# Editing a nanobody against a SpoIIAA-like protein from Reichenbachiella

The binder covered a largely helical face of a SpoIIAA-like protein from Reichenbachiella, together with the neighboring strands and the N-terminus. This surface mixed exposed hydrophobic side chains with charged and polar ones. All structures and binding effects here were model predictions, and experiments might show something different.

Target sequence: MDYSDRIKIILHKGKEIYYFDFSELRADEHPWLMEIGFNQALKTNPKKIRYISNVAKTRLNLESKEKASEIFDILKEKGIEYKGAVIGITGIQRLIVSAIDRDTYFTNSLEKAKDWLVEH

Starting nanobody (VHH): QVQLVESGGGLVQAGGSLRLSCAASGFSVSDNYVGWYRQAPGKEREFVAAISVLTDSTYYADSVKGRFTISRDNAKNTVYLQMNSLKPEDTAVYYCAVNVGFSRYRGGLLSYWGQGTQVTVSS

Co-folded model of the target and the binder:
């Protein structure tokens, strides 16, 4: 599988948003690809990271949760603000994401996610 | 300028071991994600293993966990894949690749690939 198209930058209303297509992944792929995406965002030495995580049809497991928590701790230590929107999450997995980052915006609309990220 | 060269492939009996090397130039393996991928005949290229620069973690496909070990040697600018307990289903061309940035706002990751090295596991 070519992963190069899964991590993109969207320019929306003058602001950069990282789009992470984590849809239809195996559970063993998600933690690795998530770290690559955030590492690319970190290379610009940013003050703020805006991202969209599309997790449609991907089961988030314990390794995914632990990796997300580790990455967010790194961002906090570096003084980097982050705002995230999640697409394609349902049921109990939404509670898991909220436990990691309470400010996460949940929607199934890419346009609403983009608008929310630039307004906040 | 960015270059990745795989070596160490070959023919091995089932249950045997091989060590693959990925020699990098034009970037530092200590600062960039290098991963191993494989492609068997008639199949799509699949993820095998990767080594982190951000969290100091290693990642493995479930099919190789406990058998394969990724490591790097920053002084030699080289990433390794130690493959133990090899099975016929591990037969593939093995590639290393690096992700070094984005090509443009609408593009994806900027990735560079090695030429590949053949691993053949006979039963």
């Amino acid at each position: 599988m070519d992963y190069s198209d899964r991590i993109k930058i969207i320019l929306h209303k003058g602001k950069e948003i990282y789009y992470f297509d984590f849809s239809e992944l195996r559970a063993d792929e998600h933690p690795w690809l998530m770290e690559i995406g955030f590492n690319q965002a970190l290379k610009t030495n940013p003050k703020k990271i805006r991202y969209i995580s599309n997790v449609a049809k991907t089961r988030l497991n314990l390794e995914s949760k632990e990796k997300a928590s580790e990455i967010f701790d790194i961002l906090k230590e570096k003084g980097i603000e982050y705002k995230g929107a999640v697409i394609g999450i349902t049921g109990i997995q939404r509670l898991i994401v909220s436990a990691i980052d309470r400010d996460t915006y949940f929607t199934n609309s890419l346009e609403k996610a983009k608008d929310w990220l630039v307004e906040h | 300028q960015v270059q990745l060269v795989e070596s160490g492939g070959g023919l091995v009996q089932a249950g045997g071991s091989l060590r693959l090397s990925c020699a990098a130039s034009g970037f530092s393996v200590s600062d960039n994600y290098v991963g191993w991928y494989r492609q068997a005949p008639g199949k799509e290229r699949e993820f095998v293993a990767a080594i982190s620069v951000l969290t100091d973690s290693t990642y493995y496909a479930d099919s190789v966990k406990g058998r394969f070990t990724i490591s790097r040697d920053n002084a030699k600018n080289t990433v390794y894949l130690q493959m133990n307990s090899l099975k016929p289903e591990d037969t593939a061309v093995y590639y290393c690749a690096v992700n070094v940035g984005f090509s443009r706002y609408r593009g994806g990751l900027l990735s560079y690939w090695g030429q590949g090295t053949q691993v053949t596991v006979s039963s």

Residues were numbered sequentially along each chain, without an antibody numbering scheme. Each candidate was built from and compared with the reference, meaning the leading design at that point. Edits always refer to the binder.

## Candidate 1: V53T

V53 in CDR2 only grazed target E35 and N39. The edit was predicted to destabilize the complex and was dropped. T53 brushed N39 without forming a hydrogen bond, so its hydroxyl may have been left without a partner, a cost that new bonds elsewhere apparently did not offset.

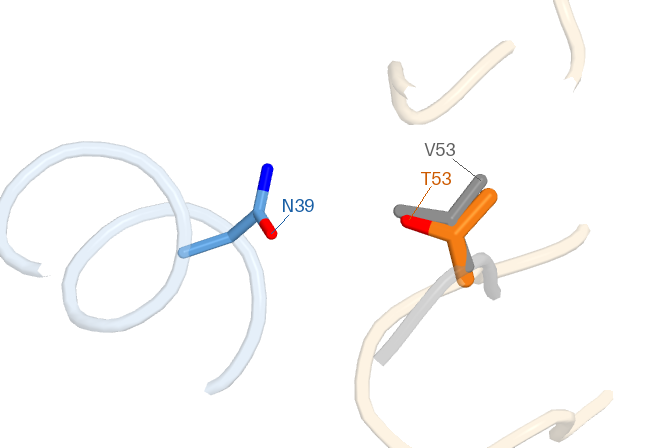
V53T beside target N39, with the old side chain gray, the new one orange and target residues blue. Here and below, any dashes link polar atoms that lie close in one sampled model; the text follows the consensus of the predictions, so the two can differ.

## Candidate 2: T55S and Y59N

In CDR2, T55 hydrogen-bonded to target E35 and K67 and lay against E70. Y59 bonded to the same E35 and K67 while covering P31 and W32. The candidate was expected to be a weaker binder and was set aside. S55 bonded only to target E70, and N59 hardly reached its neighbors. Losing the network around E35 and K67 was the likely cause, though the two edits could not be separated.

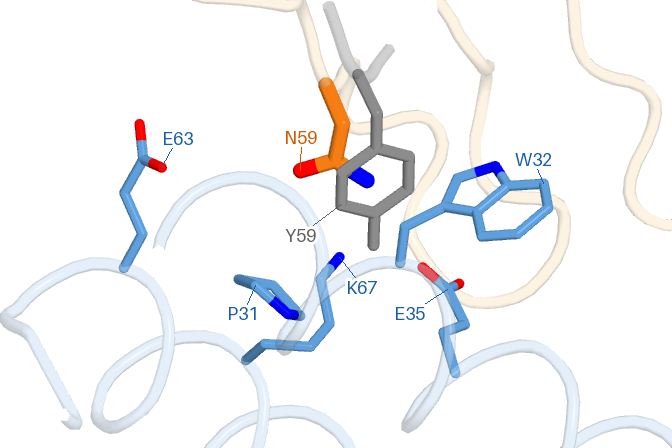
Y59N with target P31, W32, E35, E63 and K67.

## Candidate 3: Y59W and G108S

Y59 again offered its ring and hydroxyl to the target helices, while G108 in CDR3 sat lightly against target S4, I7 and K8. This pair was predicted to bind more weakly, and the reference stood. W59 retained only the contact with target W32, and S108 added little. As with asparagine, both hydrogen bonds from position 59 vanished, suggesting that a ring alone could not replace tyrosine.

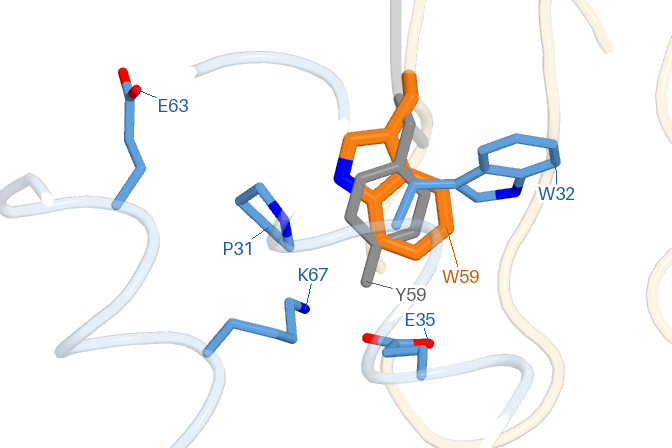
Y59W with target P31, W32, E35, E63 and K67.

## Candidate 4: F102H

F102 in CDR3 rested on target I7, K8, I9, Y18 and Q40. Histidine was predicted to be damaging and was not kept. H102 merely skimmed Q40, and binder T55 lost its bonds to target E35. The polar ring probably suited this largely hydrophobic patch poorly.

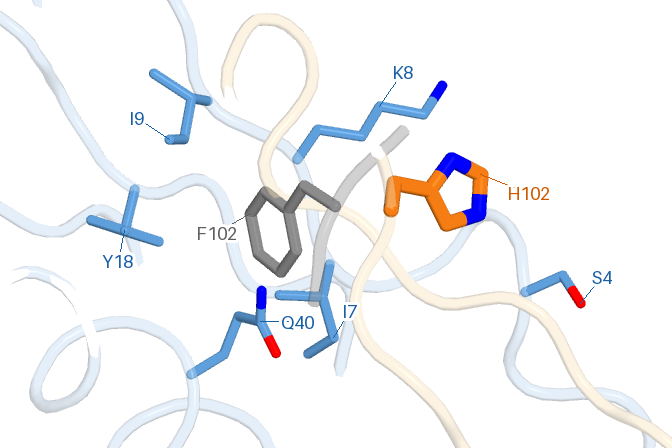
F102H with target I7, K8, I9, Y18 and Q40.

## Candidate 5: N32Y, T55K and G108M

N32 in CDR1 hydrogen-bonded to target K43, T55 bonded to E35 and K67, and G108 lay loosely by the first target strand. The trio was predicted to destabilize the complex severely and was discarded. No reliable binding arrangement emerged. Lysine at 55 would have removed a bonding hydroxyl and brought positive charge near target K67, but any of the edits could have contributed.

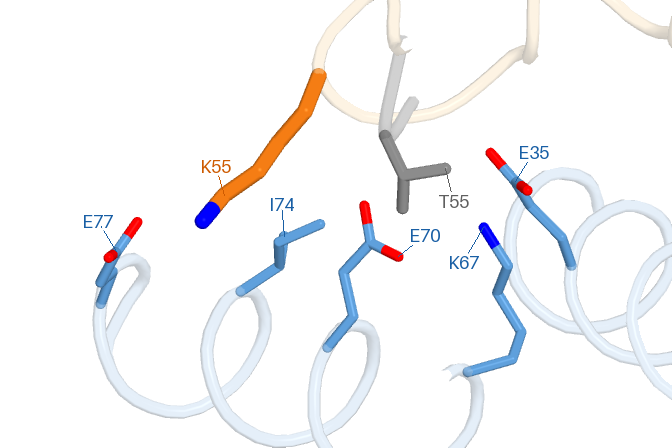
T55K with target E35, K67, E70, I74 and E77.

## Candidate 6: Y33D and V34I

In CDR1, Y33 hydrogen-bonded to target E35 and leaned on I36 and N39, whereas V34 had no steady target contact. The candidate was predicted to bind much more tightly and became the reference.

D33 lay against target W32 and hydrogen-bonded to N39, and I34 just reached W32. Binder D31 gained a backbone bond to target K43 and Y37 a bond to Y3, although two backbone bonds near the target N-terminus were lost. A shorter polar residue at 33 may have let the binder settle differently against the helix, but neither edit was tested alone.

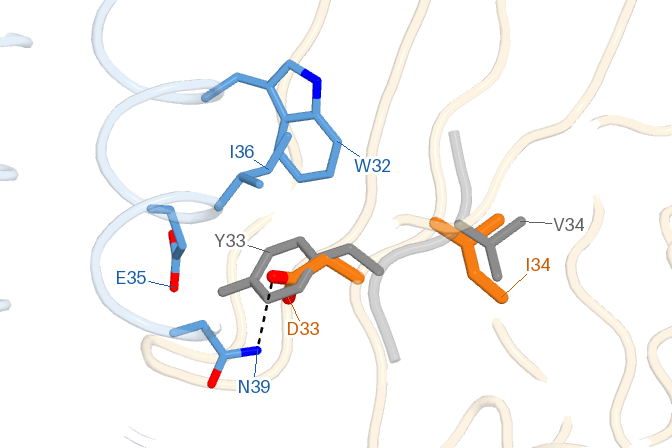
Y33D and V34I with target W32, E35, I36 and N39.

## Candidate 7: I34F, S52K and V53I

S52 in CDR2 hydrogen-bonded to target E35, while I34 and V53 made only glancing contacts. The result was expected to be a far weaker binder, so the reference was unchanged. The model could not place it with confidence. All three side chains grew, and crowding was a plausible explanation, even though lysine might have seemed a natural partner for E35.

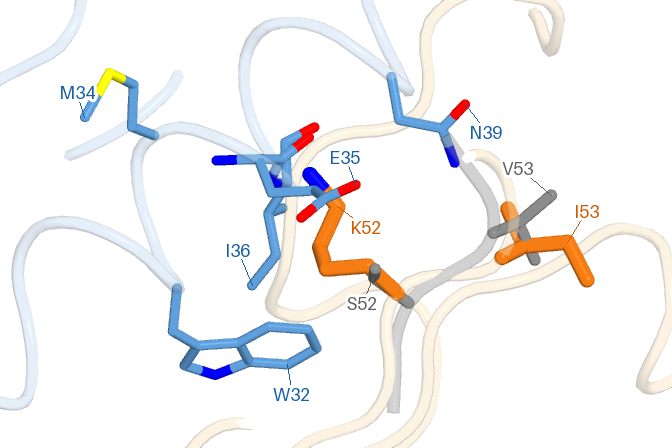
S52K and V53I, laid onto the earlier design's pose, with target W32, M34, E35, I36 and N39.

## Candidate 8: G108E

G108 still made only faint contact with target S4, I7 and K8. Glutamate was predicted to be tolerated, with essentially no change, and was not adopted. E108 rested against target K8 but also approached the negatively charged D5, so gain and repulsion may have cancelled.

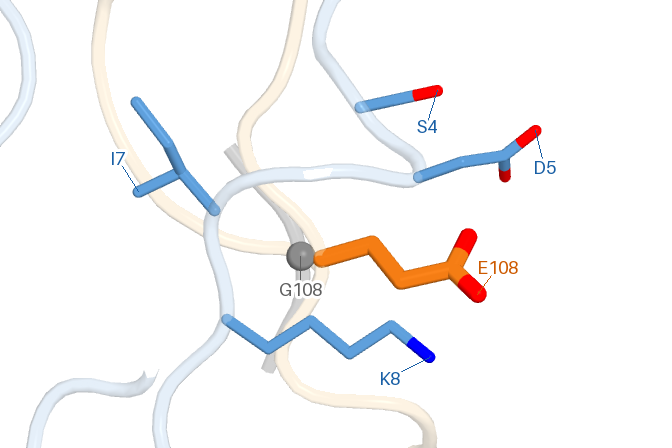
G108E with target S4, D5, I7 and K8.

## Candidate 9: G35D, L54I and L109D

G35 in CDR1 scarcely met target W32. L54 in CDR2 nestled among target F38, N39, L42, I71 and I74, with a backbone bond to E35. L109 in CDR3 contacted target I7 and Q40 and paired its backbone with I7. The combination was predicted to be highly damaging and was abandoned. It gave no dependable pose. Two new carboxylates beside hydrophobic surface were likely costly, and the altered branching at 54 may have added to this.

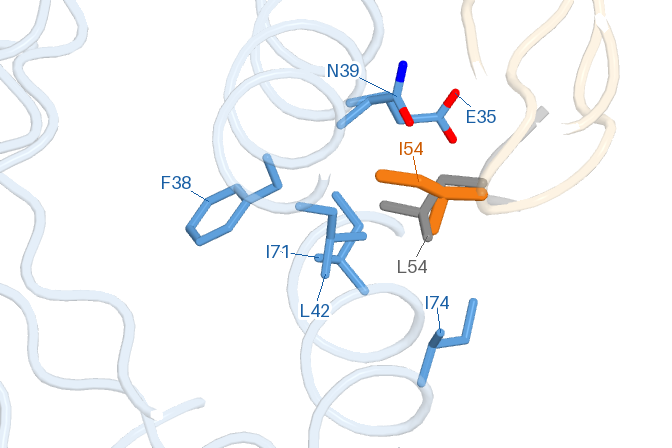
L54I with target E35, F38, N39, L42, I71 and I74.

## Candidate 10: V53T

V53, now in the background carrying D33 and I34, still only grazed target E35 and N39. The edit was predicted to stabilize the complex and was carried forward. This time T53 hydrogen-bonded to N39, and framework E46 gained a salt bridge to target R26. The contrast with candidate 1 suggested that the CDR1 edits had brought a partner within the hydroxyl's reach.

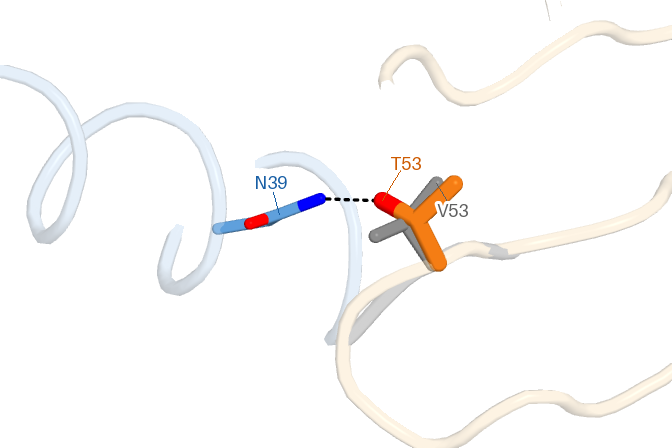
V53T with target N39.

## Candidate 11: G35V, L54N and G107Q

G35 sat near target W32, L54 occupied its hydrophobic pocket, and G107 in CDR3 paired its backbone with target I9. The candidate was predicted to bind far more weakly and went no further. Its placement was too uncertain to assign contacts. Asparagine would have put a polar group into the pocket, and replacing either glycine could have restricted the backbone or crowded the interface.

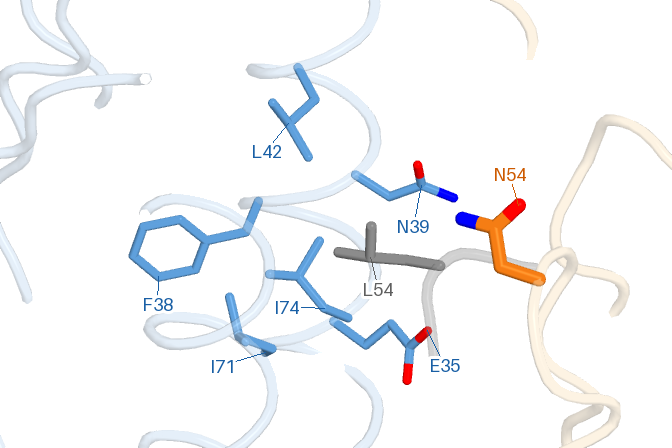
L54N, laid onto the earlier design's pose, with target E35, F38, N39, L42, I71 and I74.

## Candidate 12: G35Y

G35, lacking a side chain, had only marginal contact with target W32. Tyrosine was predicted to destabilize the complex and was rejected. Y35 pressed against target W32 and I36, but binder D33 lost its contact with W32, and Y37 lost its hold on target Y3. The ring apparently made its contacts at its neighbors' expense.

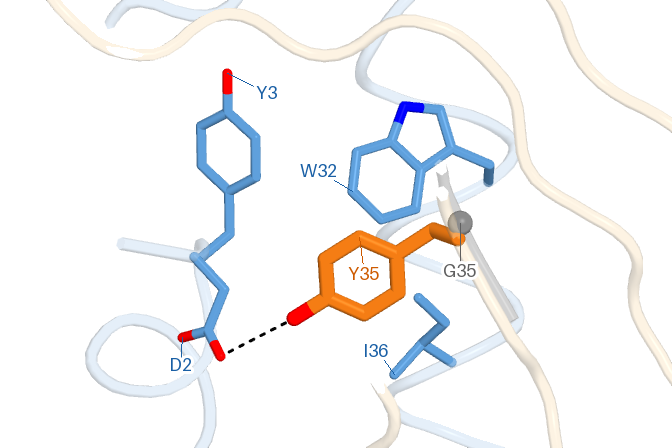
G35Y with target D2, Y3, W32 and I36.

## Candidate 13: I51M, S52G and F102L

I51 in CDR2 brushed target W32, S52 bonded to E35, and F102 covered target I7, K8, I9, Y18, Q40 and T44. Together the edits were predicted to be advantageous, and they entered the reference.

M51 and G52 made little contact, but the backbone of binder T53 now bonded to target E35. L102 kept target I7, I9, Y18 and Q40, and binder R104 gained a salt bridge to E16. Glycine may have let CDR2 approach more closely, while leucine preserved the hydrophobic contact that histidine had lost. No single edit could be credited.

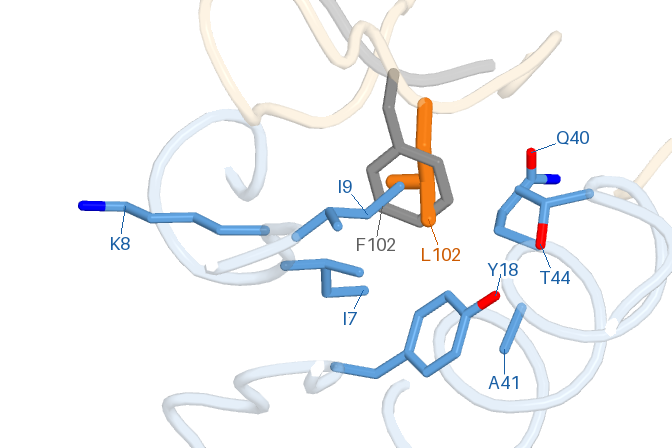
F102L with target I7, K8, I9, Y18, Q40, A41 and T44.

## Candidate 14: D33L

D33 lay against target W32 and hydrogen-bonded to N39, despite the nearby negative charge of E35. With leucine the design was expected to be a much weaker binder, and aspartate stayed. L33 contacted target W32, I36 and N39 but lost the hydrogen bond, and backbone bonds from binder D31 to target K43 and from L109 to I7 also disappeared. Together with the earlier tyrosine, this suggested that a short partner for N39 mattered more than hydrophobic bulk.

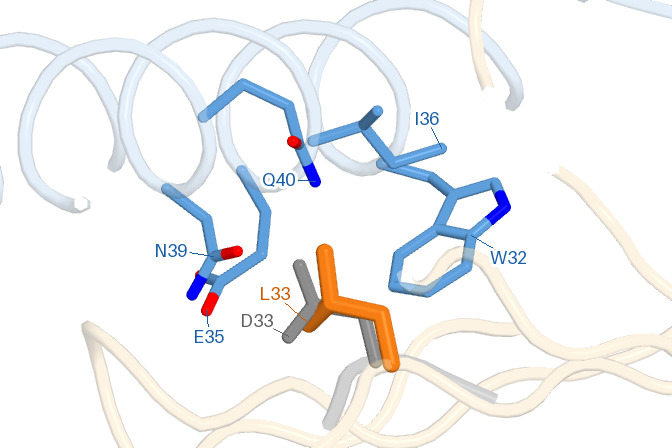
D33L with target W32, E35, I36, N39 and Q40.

## Candidate 15: G35I, A50L and S57K

G35 lay close to target W32. In CDR2, A50 rested on that same ring and S57 hydrogen-bonded to target K67. The candidate was predicted to bind more weakly and was not retained. L50 reached target W32 and I36, I35 grazed I36, and K57 traded the K67 bond for a salt bridge to E70. Binder D33 and Y37 both lost interactions with W32, so added bulk may again have disturbed the fit around it.

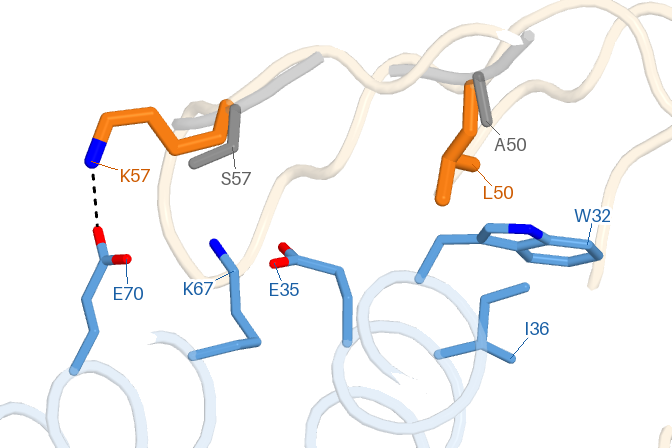
A50L and S57K with target W32, E35, I36, K67 and E70.

## The final design

Candidate 13 was the best overall, carrying Y33D, V34I, I51M, S52G, V53T and F102L. It was predicted to bind much more tightly than the start, with a confidently modelled interface.

Final sequence: QVQLVESGGGLVQAGGSLRLSCAASGFSVSDNDIGWYRQAPGKEREFVAAMGTLTDSTYYADSVKGRFTISRDNAKNTVYLQMNSLKPEDTAVYYCAVNVGLSRYRGGLLSYWGQGTQVTVSS

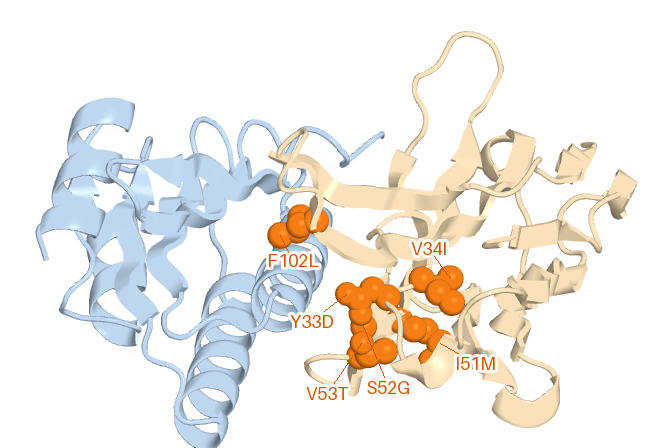
The final complex, with the target pale blue, the binder pale orange and side chains that differ from the start as orange spheres.

## What the predictions favored against this target

The helix bearing target W32, E35 and N39 was the center of the interface. The predictions favored binder Y37 and F47 around W32, with small residues at 35 and 50. Target E35 and K67 were served by the hydroxyls of T55 and Y59, helped by S57 and the CDR2 backbone. Target N39 favored short polar partners, namely D33 and, once the CDR1 edits were present, T53.

Hydrophobic contacts flanked this center. Binder L54 occupied the pocket at target F38, L42, I71 and I74, and leucine or phenylalanine at 102 covered I7, I9 and Y18. Binder G107 and L109 paired their backbones with the first target strand.

The predictions disfavored histidine at 102, leucine at 33 and every candidate that replaced G35 or Y59. Candidates altering L54, T55 or L109 also fared poorly, though always with other edits present. Extra bulk around target W32 did not pay when it displaced existing interactions.